Substitutions in a minibinder against a LysR family regulator

The surface this binder covers, on a LysR family transcriptional regulator from Actinomycetes, is a long and mostly hydrophobic helical face, joined by the N-terminus and the end of a neighbouring helix. Alanine, valine, leucine and methionine make up much of it, with charged residues toward its ends. The target sequence may represent just one domain of the protein.

Target: MNERELRTFVAIVEAGRMDRAATTLGYSQPAVSYQIKCLEQELGTRLFLRHPDGTELTKDGAMVLPAARAVLTLLDGIKEVATRDIRDPVGLRVSG

Starting binder: MSKEEIEKIIEEVMNEYLNGFVENFRDVKRFMDKHDDDDDDDDDDDDDDDDELYFQEAKELSRRMYKMGKVFFEKLRKILKENN

Co-folded model of the target and the binder:
């Protein structure tokens, strides 16, 4: 499992449709579908149900969603701290 | 520490955290499946008890991931400070 699969999962939930999430992420719809299939295989469950008008979250998907958002927020925070330490120490190095 | 070394450390910490997510989710599902097998009540409701179980386990999963995130964040911060 990787960060991209989790971001795709959350993007689909927020868009309500895989084609919209694909557009937002800059991926093709087959790529989005493949990423979700991989995530579902790793978790051993389905996260979405197909509908003619969109994509519905399963109960397992609803269980995963808050944790996935928390993970992505923390990953963003980790990257921000690491980038700051390497790239630009404007004032913040003085506190170290 | 070079940019490449820092990027590698970040990737390792992130991978470890993401593996923990998979493991904790599977653990929660294994627990739920075991209780589901034992509960054959068939009380013909709309599975309201299932909804409560899902809610409690979703909260537990989120709590576990939050705790783990703090641990991995501190681990990364210490590594970057020691190698800076």
């Amino acid at each position: 499992m990787n960060e991209r699969e989790l971001r795709t999962f959350v993007a689909i939930v927020e868009a309500g449709r895989m084609d919209r999430a694909a557009t937002t992420l800059g991926y093709s719809q087959p790529a989005v579908s493949y990423q979700i299939k991989c995530l579902e295989q790793e978790l051993g469950t389905r996260l979405f149900l197909r509908h003619p008008d969109g994509t519905e979250l399963t109960k397992d998907g609803a269980m995963v969603l808050p944790a996935a958002r928390a993970v992505l927020t923390l990953l963003d925070g980790i990257k921000e701290v690491a980038t700051r330490d390497i790239r630009d120490p404007v004032g913040l190095r003085v506190s170290g | 520490m070079s940019k490449e070394e820092i990027e590698k450390i970040i990737e390792e910490v992130m991978n470890e955290y993401l593996n923990g997510f998979v493991e904790n989710f599977r653990d929660v599902k294994r627990f739920m499946d075991k209780h589901d097998d034992d509960d054959d009540d068939d009380d013909d409701d709309d599975d309201d008890d299932d909804d409560e179980l899902y809610f409690q386990e979703a909260k537990e999963l989120s709590r576990r991931m939050y705790k783990m995130g703090k641990v991995f964040f501190e681990k990364l911060r210490k590594i970057l400070k020691e190698n800076n």

All structures and outcomes described here are computed predictions, and none has been measured in an experiment.

The binder has 84 residues and two helices. In its first helix, M14, Y17, L18, F21 and F25 follow the target from K79 back to M63, also reaching target M1, L6 and L43. The second helix runs the other way, from binder D51 and Y54 beside target K59 to binder F73, L76 and L80 around target I78, V81 and A82. Each design is made from the best one so far, called the baseline, and compared with it.

The first design combines F25M, E57D and N84T. Binder F25 sits against target L43, T45, M63 and V64, while E57 grazes target M63 and the C-terminal N84 hydrogen-bonds to target D85. The design ranks far worse, and the starting sequence remains the baseline. The variant cannot be placed reliably on the target. Losing the aromatic ring from a hydrophobic patch is a plausible cause, although the three substitutions cannot be separated.

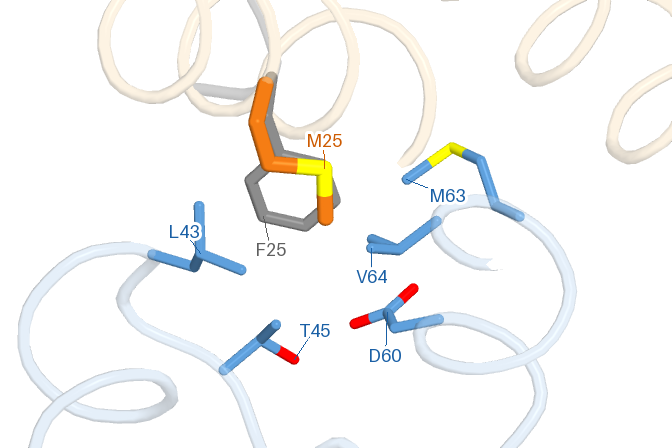
F25M, with the old side chain in gray, the new one in orange, and target L43, T45, D60, M63 and V64 in blue. Throughout, dashed lines are the polar contacts of just the one model drawn; the text counts only contacts that most of the models share.

M32V changes a methionine late in the first helix that rests on target M63. The modelled interface improves, and V32 is carried forward. The valine only brushes M63, binder K29 loses its contact with that residue, and binder D50 gains a salt bridge to target K59. A shorter side chain may let this end of the binder settle more comfortably.

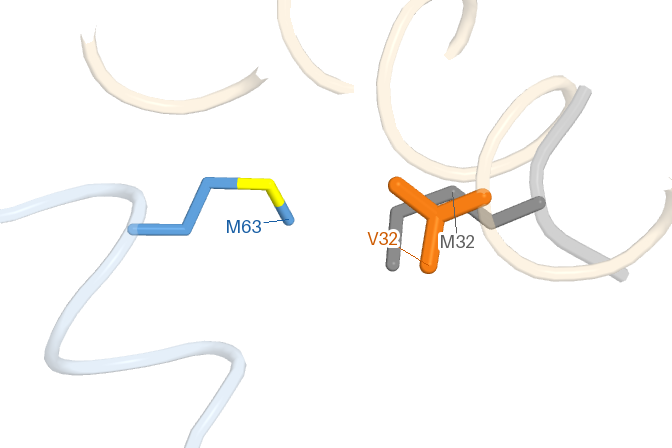
M32V beside target M63.

S62T and Y66I come together in the second helix. Binder S62 hydrogen-bonds to the backbone of target A67, and Y66 has no consistent partner on the target. This design is superior by the score, so both substitutions join the baseline. T62 keeps the hydrogen bond and adds packing against A67, while I66 lightly touches target A70. Threonine's extra methyl group probably suits this alanine-rich surface, though replacing the tyrosine could also contribute.

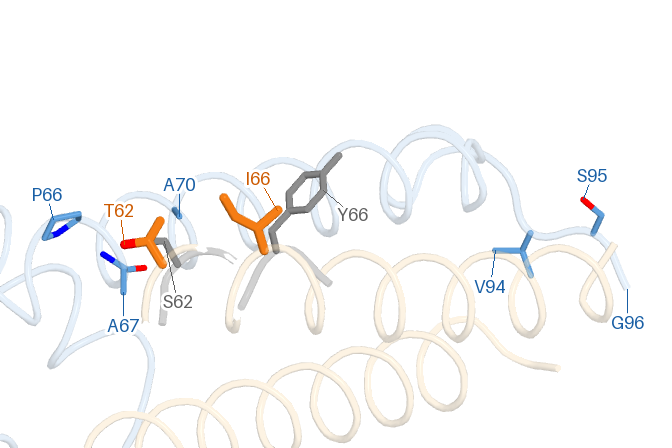
S62T and Y66I with target residues including P66, A67 and A70.

A58F puts an aromatic ring in the second helix where an alanine lies against target M63. The modelled interface deteriorates sharply, and the substitution is dropped. No dependable binding arrangement emerges. Since a single methyl group already reaches the target here, the ring probably lacks room among its neighbours.

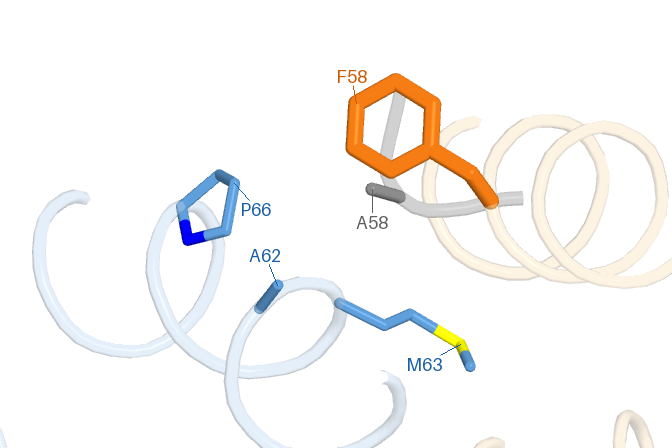
A58F with target A62, M63 and P66.

A58Y and L61Y replace neighbours one helical turn apart, which touch target M63 and A67 respectively. The pair ranks far worse and is not kept. The prediction leaves the binder's position uncertain, so there are no new contacts to read. Two large rings with polar tips may be hard to bury where the helices approach closely.

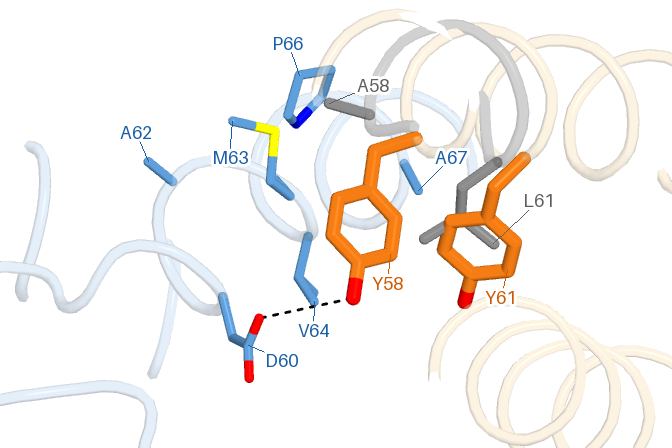
A58Y and L61Y with target residues including M63, V64 and A67.

K29G, D50E and Y54K all fall beside the target's K59 and D60. Binder K29 forms a salt bridge with D60 and binder D50 with K59, while binder Y54 lies over both and over target M63, hydrogen-bonding to D60. The result is inferior by the score, and the baseline stands. G29 makes no lasting contact and E50 scarcely reaches K59, although K54 pairs with D60 and binder E57 now meets M63. The new salt bridge apparently cannot repay the loss of two others and the tyrosine's packing. Glycine may also weaken the first helix.

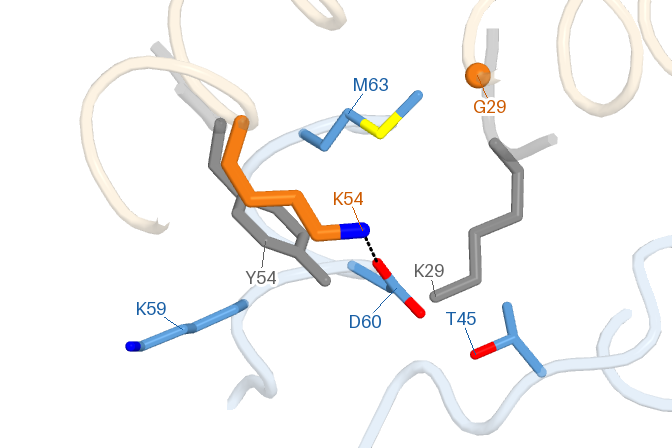
Y54K and K29G with target T45, K59, D60 and M63.

L61V shortens the second-helix leucine that contacts target A67. This design is predicted to bind much more weakly, so leucine stays. The complex is too uncertain to interpret in detail. Valine is still hydrophobic, but it branches next to the backbone and favors helices less, which suggests that reach and shape matter at this position.

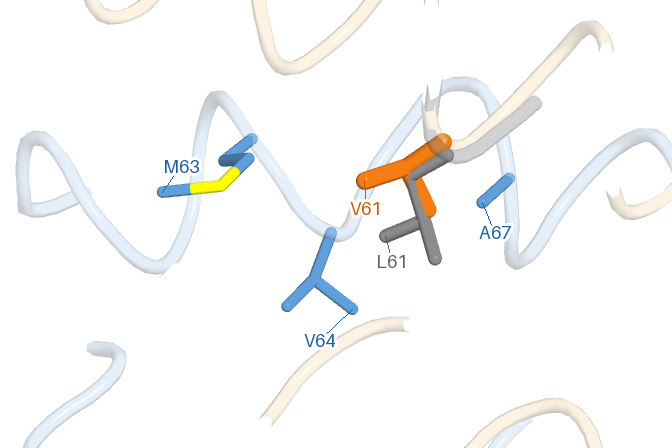
L61V with target M63, V64 and A67.

R26K exchanges one positive side chain for another in the first helix, where the arginine hydrogen-bonds to the backbone of target E42. The ranking is essentially unchanged, and the baseline keeps R26. Lysine makes the same bond and also leans on target L43, while binder I10 loses contact with target A82. The backbone interaction seems not to require arginine in particular.

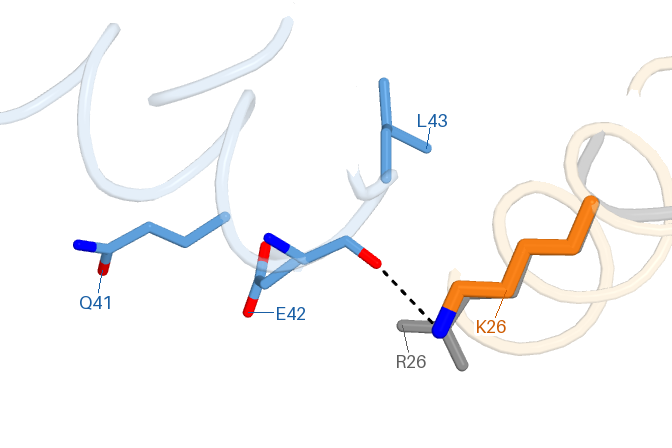
R26K with target Q41, E42 and L43.

K29F, D50R and L80F touch both ends of the interface. Binder K29 and D50 form salt bridges to target D60 and K59, and L80 now rests against target D85. The modelled interface deteriorates greatly, and none of the three is retained. With no trustworthy placement, the explanation rests on chemistry: F29 cannot pair with an aspartate, and R50 would bring a positive charge near a lysine. The part played by F80 is unknown.

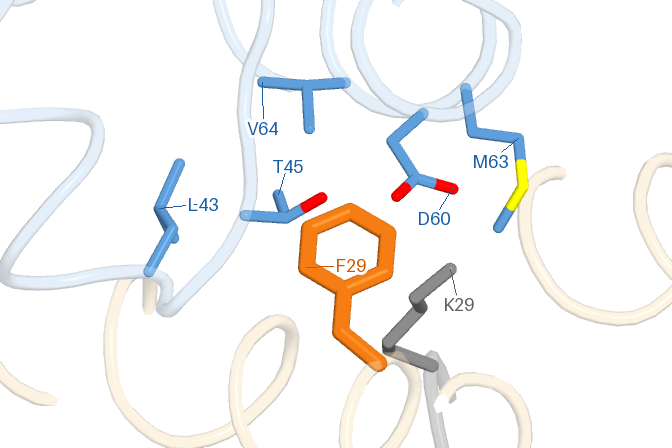
K29F with target L43, T45, D60, M63 and V64.

R26Q removes the charge from the binder residue that bonds to the backbone of target E42. The design ranks about level with the baseline and is not adopted. Glutamine preserves the hydrogen bond, though packing is lost between binder I10 and target A82 and between binder Y54 and target D60. Together with the lysine result, this suggests that a hydrogen-bond donor is enough at position 26, charged or neutral.

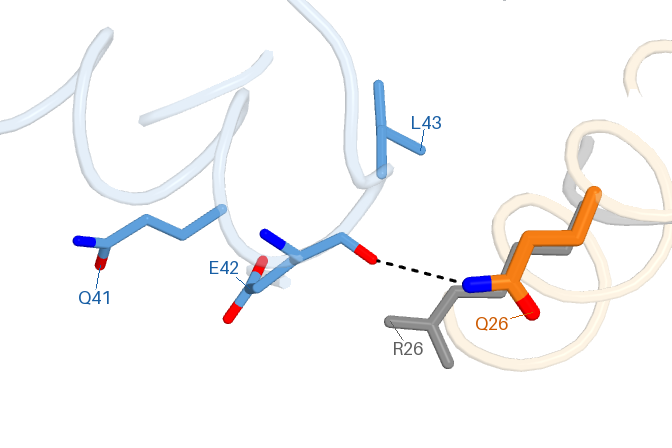
R26Q with target Q41, E42 and L43.

A58L places a larger aliphatic side chain at the binder alanine facing target M63. It ranks worse, and alanine is retained. Leucine still contacts M63, as binder L61 now does, and binder F25 reaches target D60. However, binder Y54 loses its packing against D60 and M63, and the salt bridge from binder D51 to target K59 disappears. The added bulk seems to push the adjoining part of the second helix out of position.

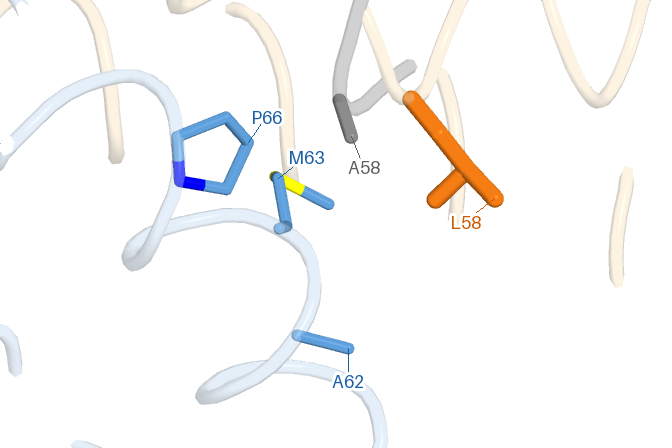
A58L with target A62, M63 and P66.

Another design combines F21L, F25V and D51Y. Binder F21 sits among target M1, L6, A67, A68 and V71, F25 covers the patch around target L43 and V64, and D51 pairs with target K59. It is far inferior by the score and is set aside. No well-defined complex is predicted. Shrinking both phenylalanines probably leaves the hydrophobic centre underfilled, and the missing charge may add to the cost.

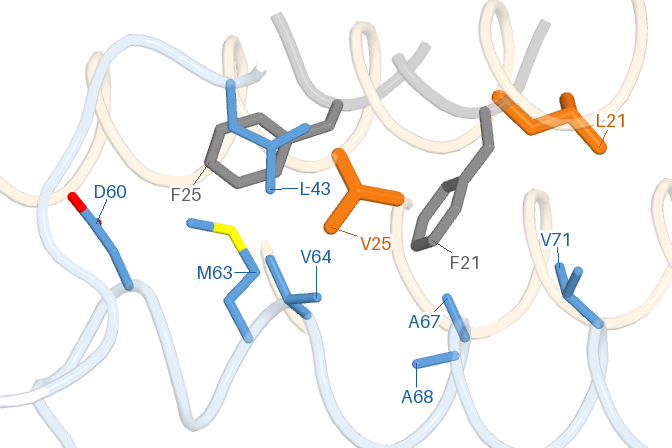
F21L and F25V laid onto the baseline's pose, with target residues including L43, V64, A67 and V71.

L80Q makes a polar residue of the leucine near the binder's C-terminus that touches target D85. Predicted binding stays about the same, and L80 remains. The glutamine lies against target V81 and hydrogen-bonds to its backbone, while binder M14, V28 and F73 pick up target I78, M63 and G77 respectively. This edge position appears to accept either chemistry, and the added contacts bring no clear benefit.

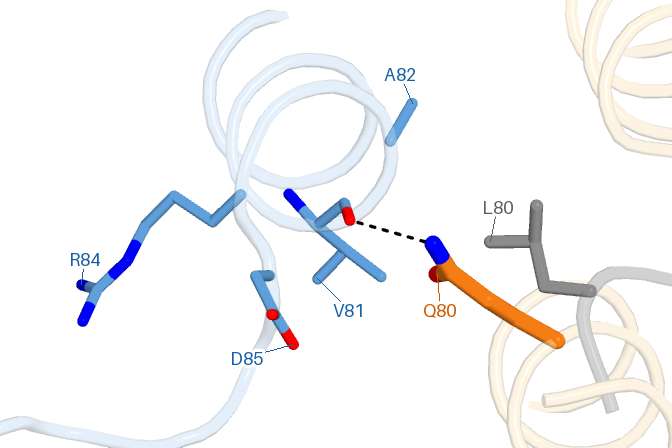
L80Q with target V81, A82, R84 and D85.

Y17R, F21M and F25W alter the row of aromatic residues on the first helix. Binder Y17 covers target V71, L74 and L75, F21 spans target M1, L6 and the region of A67, and F25 meets target L43, T45, M63 and V64. The design ranks far below the baseline and is discarded. It has no convincing position on the target. A charge over nonpolar residues, a lost ring and an enlarged ring could each disturb the fit.

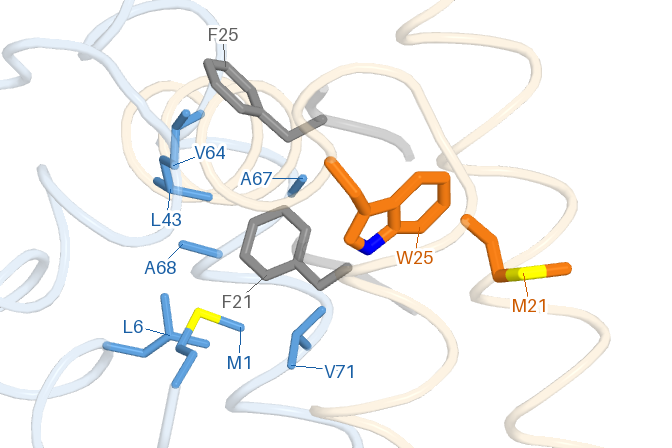
F21M and F25W laid onto the baseline's pose, with target residues including M1, L6, L43, V64 and A67.

F25I, A58F and F73Y involve both helices. Binder F25 and A58 share target M63, with F25 also on target L43, T45 and V64, and F73 contacts target I78 and V81. The modelled interface deteriorates, leaving the baseline as it is. I25 holds only L43 and V64, F58 meets M63 and V64, and Y73 adds target G77. Binder F55 and L80 also gain contacts, with M63 and V81 respectively. Unlike A58F alone, this combination gives an interpretable complex, perhaps because the smaller residue at 25 leaves space for the ring at 58.

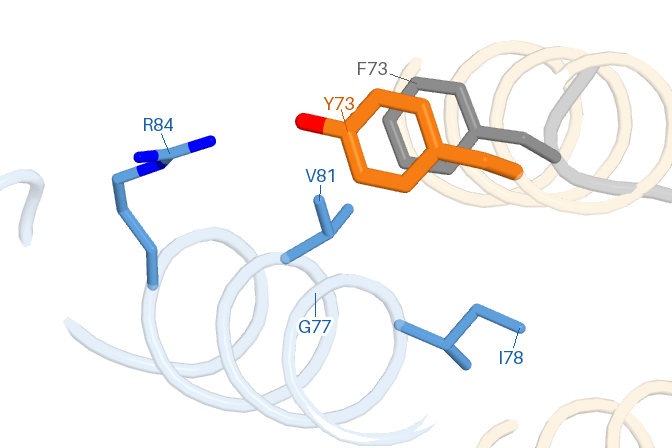
F73Y with target G77, I78, V81 and R84.

V13L changes a first-helix residue that has no persistent contact with the target. The design ranks better and becomes the baseline. L13 does not engage the target either, but binder F72 gains target I78 while binder I10 loses target A82. These contacts do not clearly explain the gain. Leucine's greater preference for helices, or better packing within the binder, may be responsible.

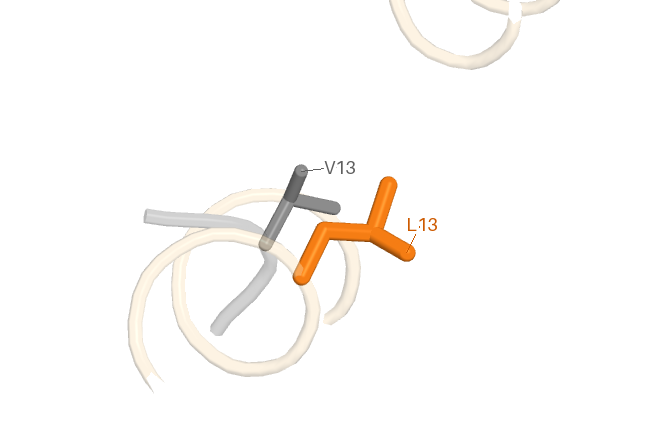
V13L on the binder, with no target residue close enough to be drawn.

Y17L replaces the binder tyrosine that, in this baseline, lies on target V71 and L74. The score hardly moves, and Y17 is kept. Leucine covers both residues and target L75 as well. Binder I10 regains target A82 and binder M14 reaches target I78 and K79, while binder F72 leaves I78. A sizeable hydrophobic side chain seems sufficient here, without the ring or its hydroxyl.

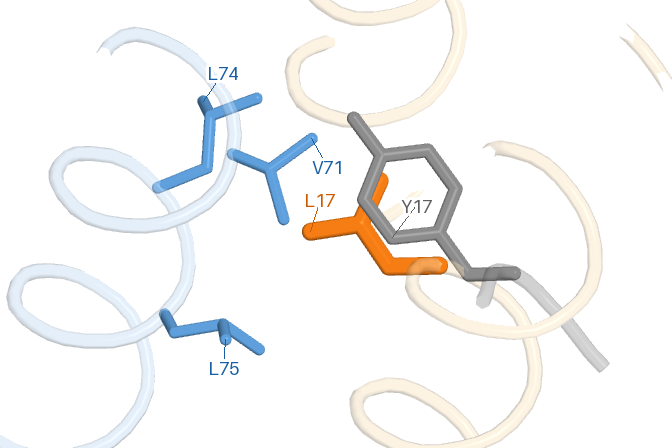
Y17L with target V71, L74 and L75.

I9L swaps isomers early in the first helix, at a position making no regular contact with the target. The modelled interface is much the same, so the baseline keeps I9. Leucine also stays clear of the target and no other contacts shift, as might be expected of a conservative change outside the interface.

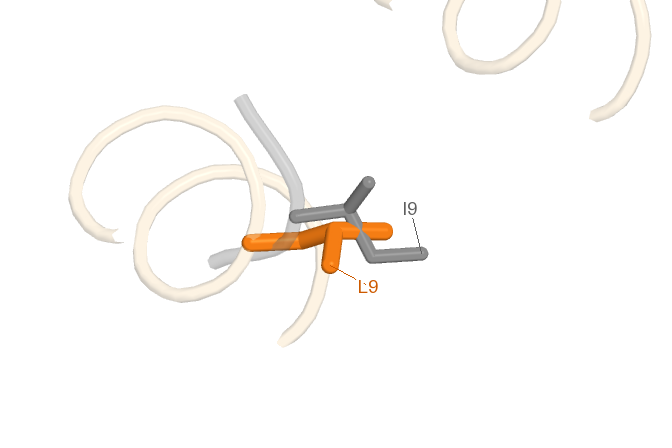
I9L on the binder, with no target residue near enough to show.

I10A, F73I and R77K lie toward the binder's two termini. In the baseline, neither I10 nor R77 consistently touches the target, and F73 only grazes target I78. The design is predicted to bind more tightly, and all three substitutions are kept. I73 fits against target G77 and I78, binder K77 lies along target V81, and A10 just reaches target I78 and A82. Binder I6 gains A82 and binder M14 gains target I78 and K79, while binder F21 loses target A68 and binder F72 loses I78. Smaller side chains may let both helices sit closer to the target, but no single substitution can take the credit.

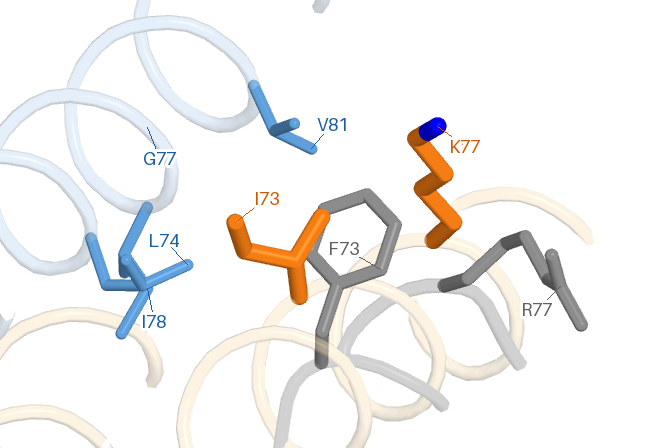
F73I and R77K with target L74, G77, I78 and V81.

That design is the best of the run. It carries I10A, V13L, M32V, S62T, Y66I, F73I and R77K, ranks far better than the starting binder, and has a confidently predicted interface.

Final binder: MSKEEIEKIAEELMNEYLNGFVENFRDVKRFVDKHDDDDDDDDDDDDDDDDELYFQEAKELTRRMIKMGKVFIEKLKKILKENN

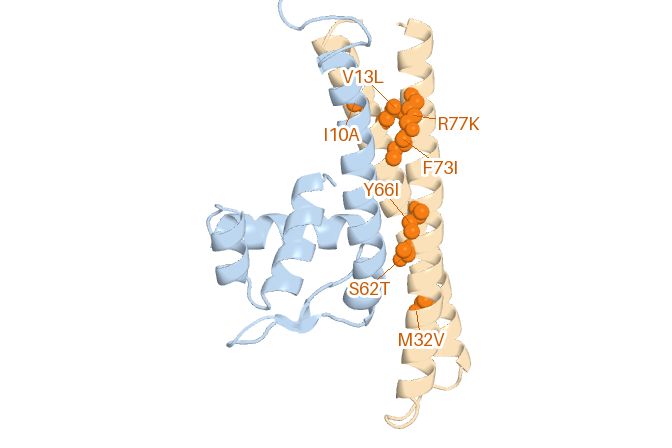
The whole final complex, with the target in pale blue, the binder in pale orange and the side chains that differ from the start as orange spheres.

Against this target, the predictions favor a continuous hydrophobic stripe on the binder's first helix. M14, Y17 and L18 cover the region around target L75, F21 sits between the target's N-terminus and its A67 and V71, and F25 covers target L43, T45, M63 and V64. Leucine serves about as well as tyrosine at 17. Phenylalanine is the safest choice at 21 and 25, since every design replacing either ranks lower, though always with other substitutions present.

Along the second helix, they favor closely matched sizes: alanine at 58 against target M63, leucine at 61 against target A67, and threonine at 62 bonding to that alanine's backbone, accompanied by isoleucine at 66 on target A70. Near target G77 to A82, binder A10, I73 and K77 are favored as a set. In the first helix, V32 and L13 each help on their own, the latter without touching the target.

At the rim, the predictions favor complementary charges, with binder K29 facing target D60, binder D50 facing target K59, and binder Y54 lying across both target residues. Binder position 26 accepts each hydrogen-bond donor tried, and position 80 takes leucine or glutamine. The changes to avoid are added bulk at 58, valine at 61, and combinations that replace the central phenylalanines or strip away the salt bridges at the rim.